Side-chain chemistry of a minibinder for the inhibitor of vertebrate lysozyme

How can a small helical protein cover a surface where oily side chains lie among charged and polar ones? Burying hydrocarbon is generally favorable, but a polar group cut off from water needs a new partner. That is the problem at this site on the inhibitor of vertebrate lysozyme from Pseudomonadota.

The target sequence, which may be one domain of the protein: MSFNPMQGASVMKKTLIALFLSFTMLSAYAQSDLTVSSLATHNETKAAFEKMVGKHPLPRWVTEGGTHSQNRQVNIDGKHFLVLNACKPHDCAAQNIAVLYSAEAKKMAGVFSTRDDKASSQTLIWLNMDDDLSIDGKTVLLAALTGSLENHPDQFNFK

The starting binder, 64 residues long: MKVTREQLERFLRAMSLSYFPDGDNESLEKKLDDYADRVVDKNKTFDELLKEVLEIINEELKEQ

Computed backbone of the complex, before any changes:
């Protein structure tokens, strides 16, 4: 009767390092699952969202959950931003919001749009849009509101 | 406000695609390129740029 030692001396050479590639891809995907309402309610982003909104009382659907579109990543001035888009449930043409968010730059800015059917007019309220985001930030946010970002994402990847 | 030519062109492309999603209106693209030449050195607000570009786009839509 012979007993074989169970322990392999090569166990210390872990090839678990090869799993780090999967980990990094999951991180990027998880960040793209954010919504405008989650930015408003989650601990990690709530303070930045409140600073972005400032004194502008947004309608309740913004924080409670609107109809959201797929998030996009864009580059603006060498920085990576996530673009989020949501609209008023059952009335998307009347009200929508687009948000630029970067945890790395600690920046959240946006635009809230209201259409007034009686006046055939649209009002844009820029949220925390200062010199940092200038024309390129407004361009991306307008494209998110109109659907152009979704239809032509390669046109809005600014270096 | 002063903008780079490149920023202005990005804005004008976004506006063009908002009304002509297929991106195939060469007449509008030429009109917007001519507009960019006229305003690249001007001191304009974003609201002024948006209004003037919408006027160009509305004129193009009437020709359809």
């Amino acid at each position: 009767m012979s007993f074989n030692p169970m322990q392999g001396a090569s166990v210390m050479k872990k090839t678990l390092i090869a799993l780090f590639l999967s980990f990094t891809m999951l991180s990027a995907y998880a960040q793209s699952d954010l919504t405008v309402s989650s930015l408003a309610t989650h601990n990690e982003t709530k303070a930045a969202f409140e600073k972005m909104v400032g004194k502008h009382p947004l309608p309740r659907w913004v924080t409670e959950g609107g109809t959201h579109s797929q998030n996009r990543q864009v580059n603006i001035d060498g920085k990576h931003f996530l673009v989020l888009n949501a609209c008023k449930p059952h009335d998307c043409a009347a009200q929508n919001i687009a948000v630029l968010y970067s945890a790395e730059a600690k920046k959240m800015a946006g635009v809230f749009s209201t259409r007034d059917d009686k006046a055939s007019s649209q009002t844009l309220i820029w949220l925390n849009m200062d010199d940092d985001l200038s024309i390129d930030g407004k361009t991306v946010l307008l494209a998110a509101l109109t659907g152009s970002l979704e239809n032509h994402p390669d046109q809005f990847n600014f270096k | 406000m002063k903008v780079t030519r490149e920023q202005l062109e990005r804005f004008l492309r976004a506006m063009s695609l908002s009304y002509f999603p297929d991106g195939d209106n060469e007449s509008l693209e030429k009109k917007l390129d001519d507009y960019a030449d006229r305003v690249v050195d001007k001191n304009k607000t974003f609201d002024e740029l948006l209004k003037e570009v919408l006027e160009i786009i509305n004129e193009e839509l009437k020709e359809q």

All structures and binding outcomes here are computational estimates, and none has been measured. Each mutant is made from and compared with the reference, meaning the best design so far.

Is p.Leu50Lys expected to enhance or reduce affinity? It is expected to enhance it. In the binder's third helix, Leu50 only grazes target Leu124, whereas lysine rests against it and hydrogen-bonds to target Gln122. Binder Ser18 meanwhile loses its hydrogen bond to target Thr146. A long chain with a polar tip plausibly suits this mixed patch, though the new bond need not be the reason. This mutant becomes the reference.

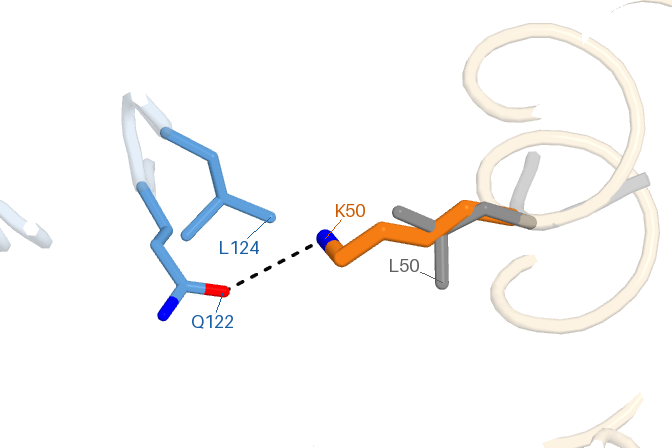
The p.Leu50Lys edit beside target Gln122 and Leu124, with the old side chain gray, the new one orange and target residues blue. Dashes in these pictures mark polar contacts in a single prediction; some don't hold up in repeat predictions, and the text doesn't count them.

True or false: p.Arg10Leu/p.Met15Arg would boost predicted affinity? False; it falls sharply. In the binder's first helix, Arg10 forms a salt bridge with target Asp136 and leans on target Phe158, while Met15 lies against target Leu142. The mutant cannot be placed reliably on the target. Removing a paired charge and putting a charge beside leucine could both be costly.

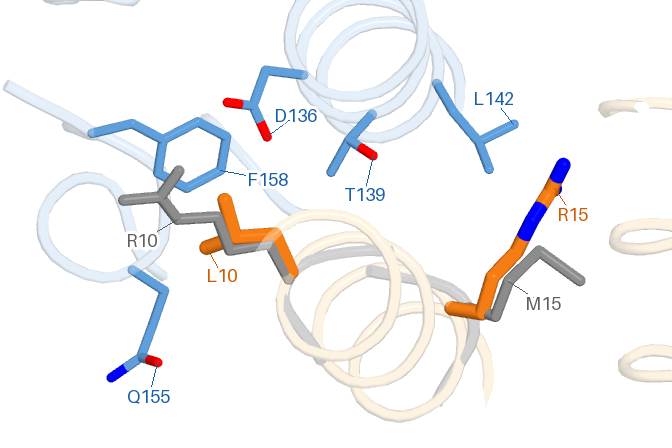
The p.Arg10Leu/p.Met15Arg mutant laid onto the earlier pose, near target Asp136, Leu142 and Phe158.

Is p.Arg10Tyr harmful or helpful to the modelled complex? Very harmful. Tyrosine contacts target Phe156, Asn157 and Phe158 and hydrogen-bonds to the Asn157 backbone, but the salt bridge to target Asp136 is gone. Wider aromatic packing apparently cannot replace that charge pair.

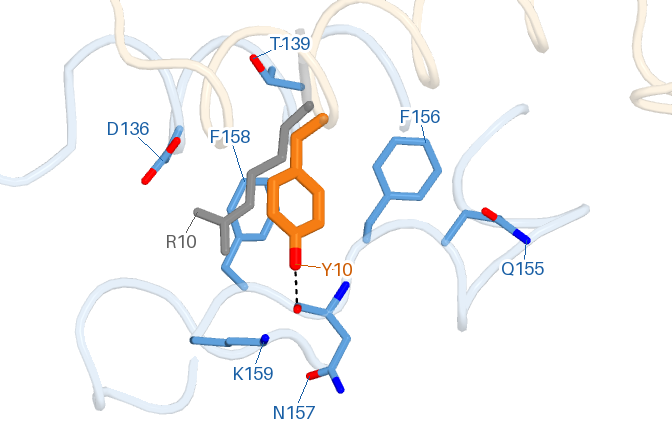
The p.Arg10Tyr edit with target Asp136, Phe156, Asn157 and Phe158.

Should p.Arg13Lys/p.Lys50Leu/p.Glu63Lys enhance or reduce affinity? It is predicted to reduce it. Binder position 13 only brushes target Gln155 with either side chain, and position 63 has no lasting contact. Restoring Leu50 gives up the bond to target Gln122 and loosens contact with target Leu124. Undoing the earlier gain probably contributes, but the other edits may share the blame.

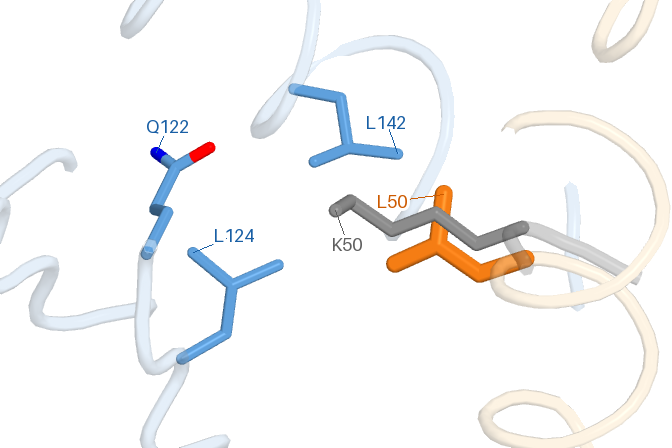
The p.Lys50Leu edit with target Gln122, Leu124 and Leu142.

True or false: p.Leu17Asn would strengthen binding? False; predicted affinity drops a long way. Leu17, in the binder's first helix, nestles against target His152, Gln155 and Phe156. Asparagine keeps the histidine contact and hydrogen-bonds to the glutamine, but loses the phenylalanine. This suggests that nonpolar coverage is worth more here than an added hydrogen bond.

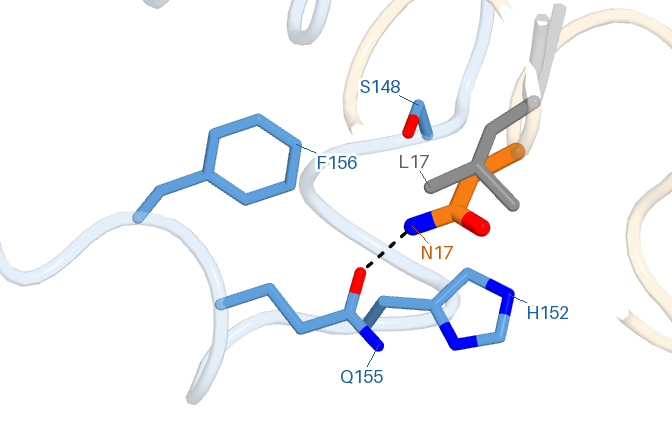
The p.Leu17Asn edit with target His152, Gln155 and Phe156.

Does p.Leu32Phe harm or help the complex? Neither; the prediction is roughly neutral, and the reference stays. Neither side chain at this position in the binder's second helix steadily touches the target. Binder Val3 loses contact with target Ile135, and binder Lys50 loses its bond to target Gln122, so neither interaction seems essential.

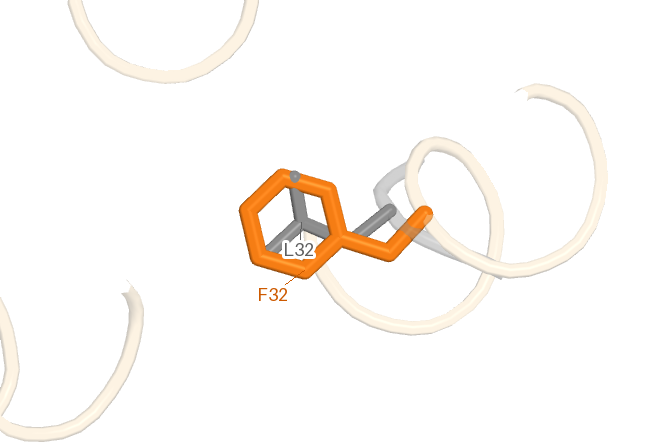
The p.Leu32Phe edit, with no target residue close enough to draw.

Is p.Arg10Ser/p.Leu49Met/p.Lys50Ile expected to raise or lower affinity? It is expected to lower it greatly. Serine still touches target Phe158 but cannot form the salt bridge with target Asp136. Methionine loses a faint contact with target Ile135, and isoleucine meets target Lys138 and Leu142 instead of Gln122 and Leu124. New hydrogen bonds appear elsewhere, while binder Phe46 leaves target Trp126. The missing charge pair is a likely cause, though it is not isolated here.

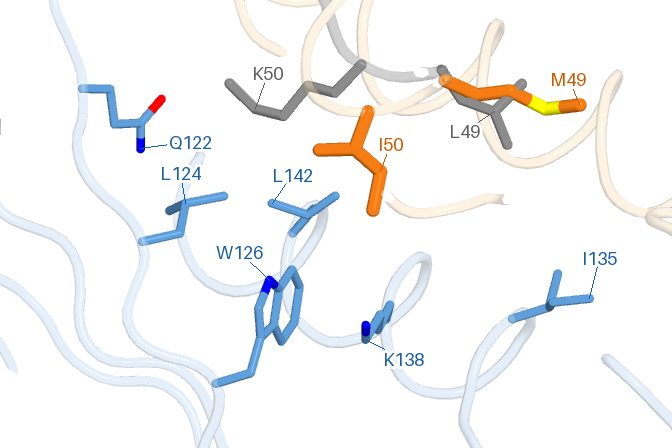
The p.Leu49Met/p.Lys50Ile edits with target Gln122, Leu124, Ile135, Lys138 and Leu142.

True or false: p.Ala14Ile/p.Ser18Leu would improve affinity? False; computed affinity is much lower. Both edits lie in the binder's first helix. Ala14 touches target Phe156, and isoleucine adds target Thr139, Leu142 and Ala143. Leucine at 18 keeps serine's contact with target Thr146 but has no hydroxyl. The added bulk may keep the helix from seating well, despite the extra contacts.

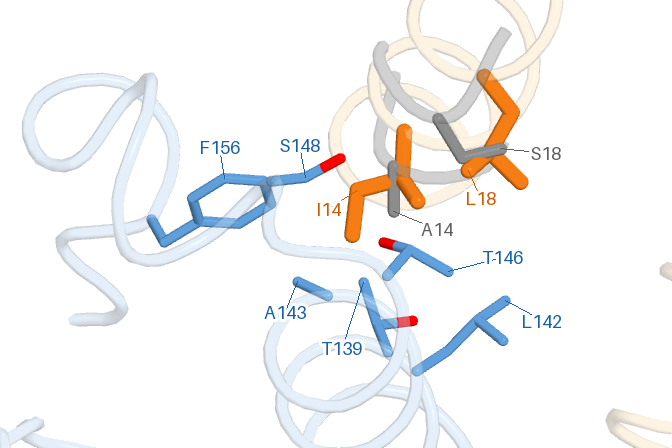
The p.Ala14Ile/p.Ser18Leu edits with target Thr139, Leu142, Ala143, Thr146 and Phe156.

Is p.Leu32Phe/p.Asp33Glu/p.Asp47Glu harmful or helpful? Neither; predicted binding is about level, and the reference is unchanged. Binder positions 32 and 33 make no steady target contact. In the third helix, Asp47 skims target Trp126, and the longer glutamate reaches it with a hydrogen bond. Binder Met1 gains contact with target Ser134, while binder Lys50 loses its bond to target Gln122.

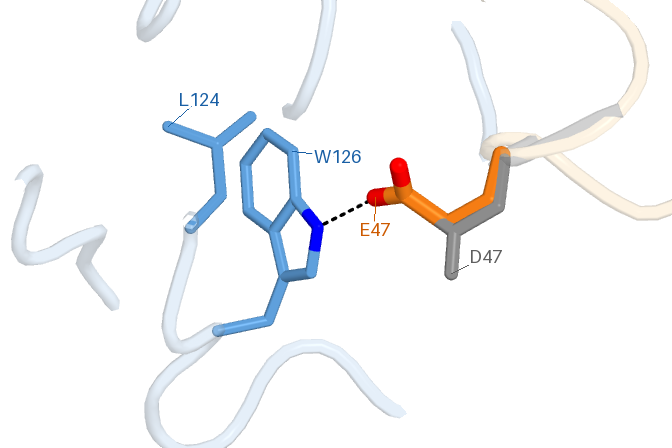
The p.Asp47Glu edit with target Leu124 and Trp126.

Would p.Gln7Ile/p.Ala14Ile enhance or reduce affinity? A large reduction is predicted. Position 7 in the binder's first helix rests on target Ile135 either way. Binder Ile14 adds target Thr139 and Ala143 to its Phe156 contact, but binder Leu17 comes away from that same ring and binder Val3 from target Ile135. Both mutants carrying Ile14 fare badly, which hints at crowding, although neither tests it alone.

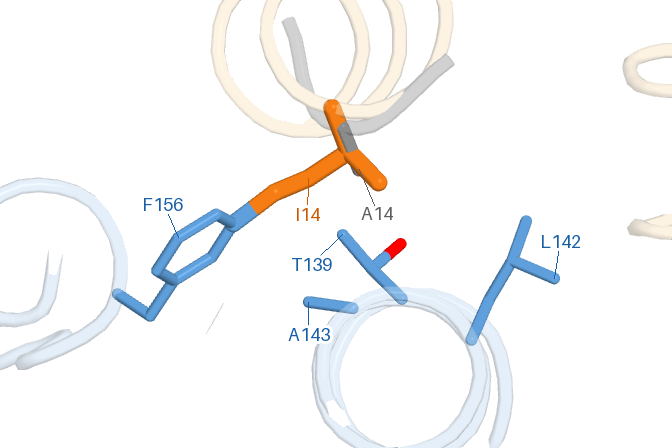
The p.Ala14Ile edit with target Thr139, Leu142, Ala143 and Phe156.

True or false: p.Arg13Ala/p.Phe46Lys/p.Leu49Lys would tighten binding? False; it is predicted to be far weaker, and no dependable pose emerges. Binder Arg13 and Leu49 have only glancing contacts to lose, but Phe46 in the third helix sits against target Trp126 and Lys138. Trading that ring for a positive charge beside a target lysine seems the likeliest problem.

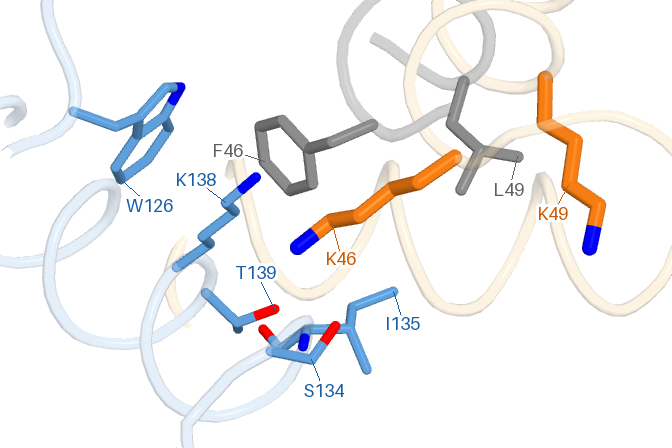
The p.Phe46Lys/p.Leu49Lys edits laid onto the earlier pose, near target Trp126, Ile135 and Lys138.

Is p.Leu32Phe/p.Val40Ala harmful or helpful to the predicted complex? Helpful. Neither binder position 32 nor loop position 40 holds a target contact before or after, and binder Lys50 loses its bond to target Gln122, so the contacts do not explain the gain. Since p.Leu32Phe alone is neutral, p.Val40Ala appears to make the difference, at least alongside Phe32. Both edits join Lys50 in the new reference.

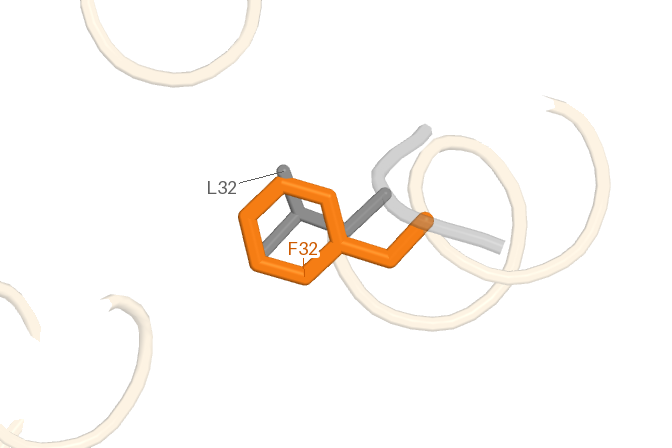
The p.Leu32Phe edit in this mutant, with no target residue near enough to show.

Is p.Ser18Gln/p.Phe46Met expected to enhance or reduce affinity? It is expected to reduce it severely. In the reference, binder Ser18 touches target Thr146, and binder Phe46 fits among target Trp126, Ile135, Lys138 and Leu142. The mutant has no trustworthy placement. Glutamine may be too large, or flexible methionine a poor substitute for a flat ring; the two effects cannot be separated.

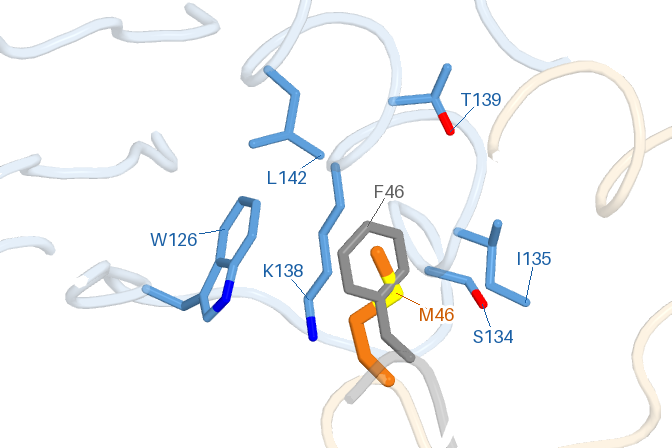
The p.Phe46Met edit with target Trp126, Ile135, Lys138 and Leu142.

True or false: p.Glu63Lys would boost affinity? False; predicted affinity goes down. This residue near the end of the binder's third helix has no persistent target contact in either form, and binder Ser18 even gains hydrogen bonds to target Thr146 and Ser148. The contacts leave the loss unexplained, though reversing a charge could act at a distance.

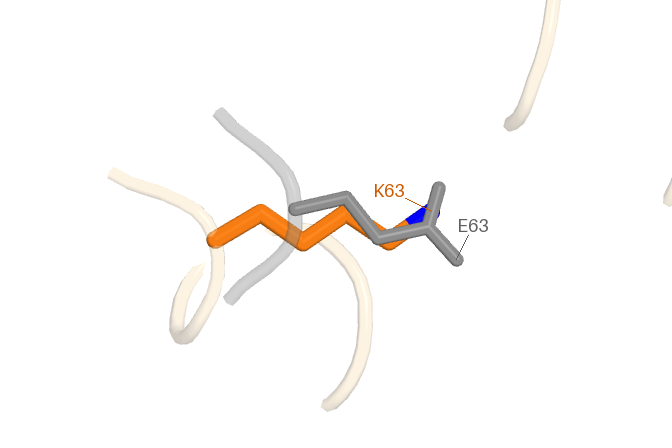
The p.Glu63Lys edit, with no target residue within drawing range.

Does p.Arg13Lys/p.Asp33Glu/p.Asp47Glu harm or help the modelled complex? It helps. Binder Arg13 gives up a hydrogen bond to target Gln155, and none of the three new side chains steadily touches the target. Each edit preserves charge, and glutamate generally favors helices more than aspartate does, but the contacts offer no explanation and no single edit earns the credit. All three pass into the reference.

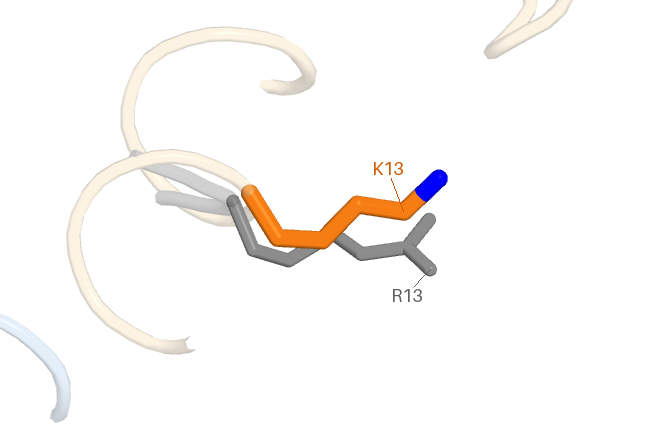
The p.Arg13Lys edit, with the old binder laid onto the new pose and no target residue close enough to draw.

Should p.Arg10Pro/p.Ala14Gly/p.Phe46Met raise or lower affinity? It is predicted to lower it steeply, leaving no reliable pose. In the reference, binder Arg10 pairs with target Asp136, binder Ala14 touches target Leu142, and binder Phe46 lies against target Trp126, Met129 and Lys138. The edits remove both the charge and the ring, and proline and glycine may also destabilize the first helix.

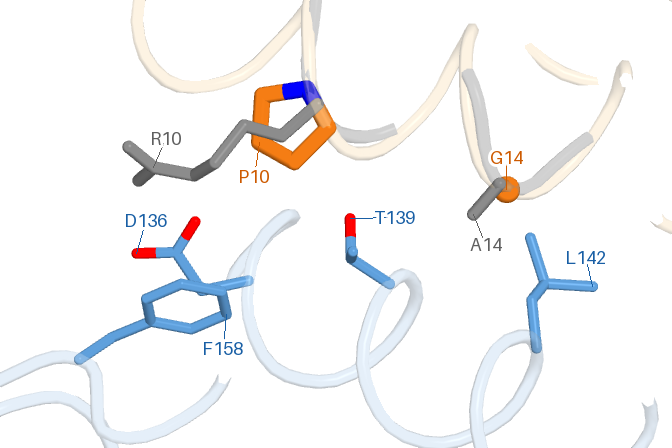
The p.Arg10Pro/p.Ala14Gly edits laid onto the earlier pose, near target Asp136, Thr139, Leu142 and Phe158.

The best design overall carries p.Arg13Lys/p.Leu32Phe/p.Asp33Glu/p.Val40Ala/p.Asp47Glu/p.Leu50Lys. It is predicted to bind far better than the start, with a confidently modelled interface.

Its sequence: MKVTREQLERFLKAMSLSYFPDGDNESLEKKFEDYADRVADKNKTFEELKKEVLEIINEELKEQ

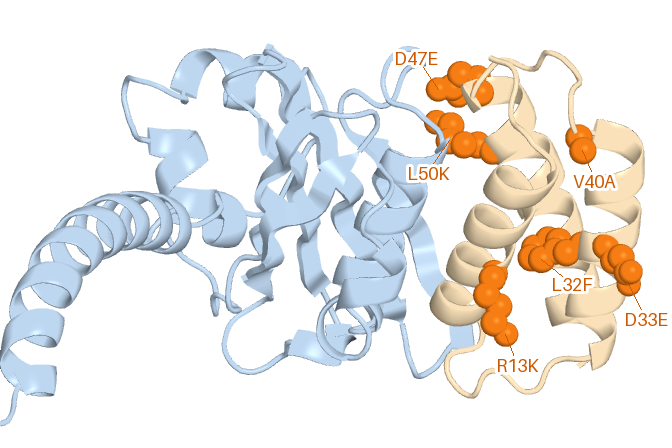
The whole final complex, with the target pale blue, the binder pale orange and side chains that differ from the start as orange spheres.

What does this target want from a binder? The predictions favor an interface carried by the first and third helices, with arginine at binder position 10 to pair with target Asp136 and phenylalanine at 46 against target Trp126 and Lys138. Every mutant that replaces either fares much worse, although only Arg10 is tested alone. In the final model, binder Val3, Gln7, Phe11 and Met15 together cover target Ile135 and Leu142, while binder Tyr19 meets target Gln122 and Leu124.

Around that core, the predictions favor lysine over leucine at binder position 50, which ends up against target Trp126, and, less certainly, small side chains at 14 and 18. They prefer leucine to asparagine at 17, although it is not among the final contacts, and they show that edits away from the interface can help. They argue against reversing the charge at 63, placing positive charges at 15 or 46, putting helix breakers in the first helix, and giving up the salt bridge for extra packing.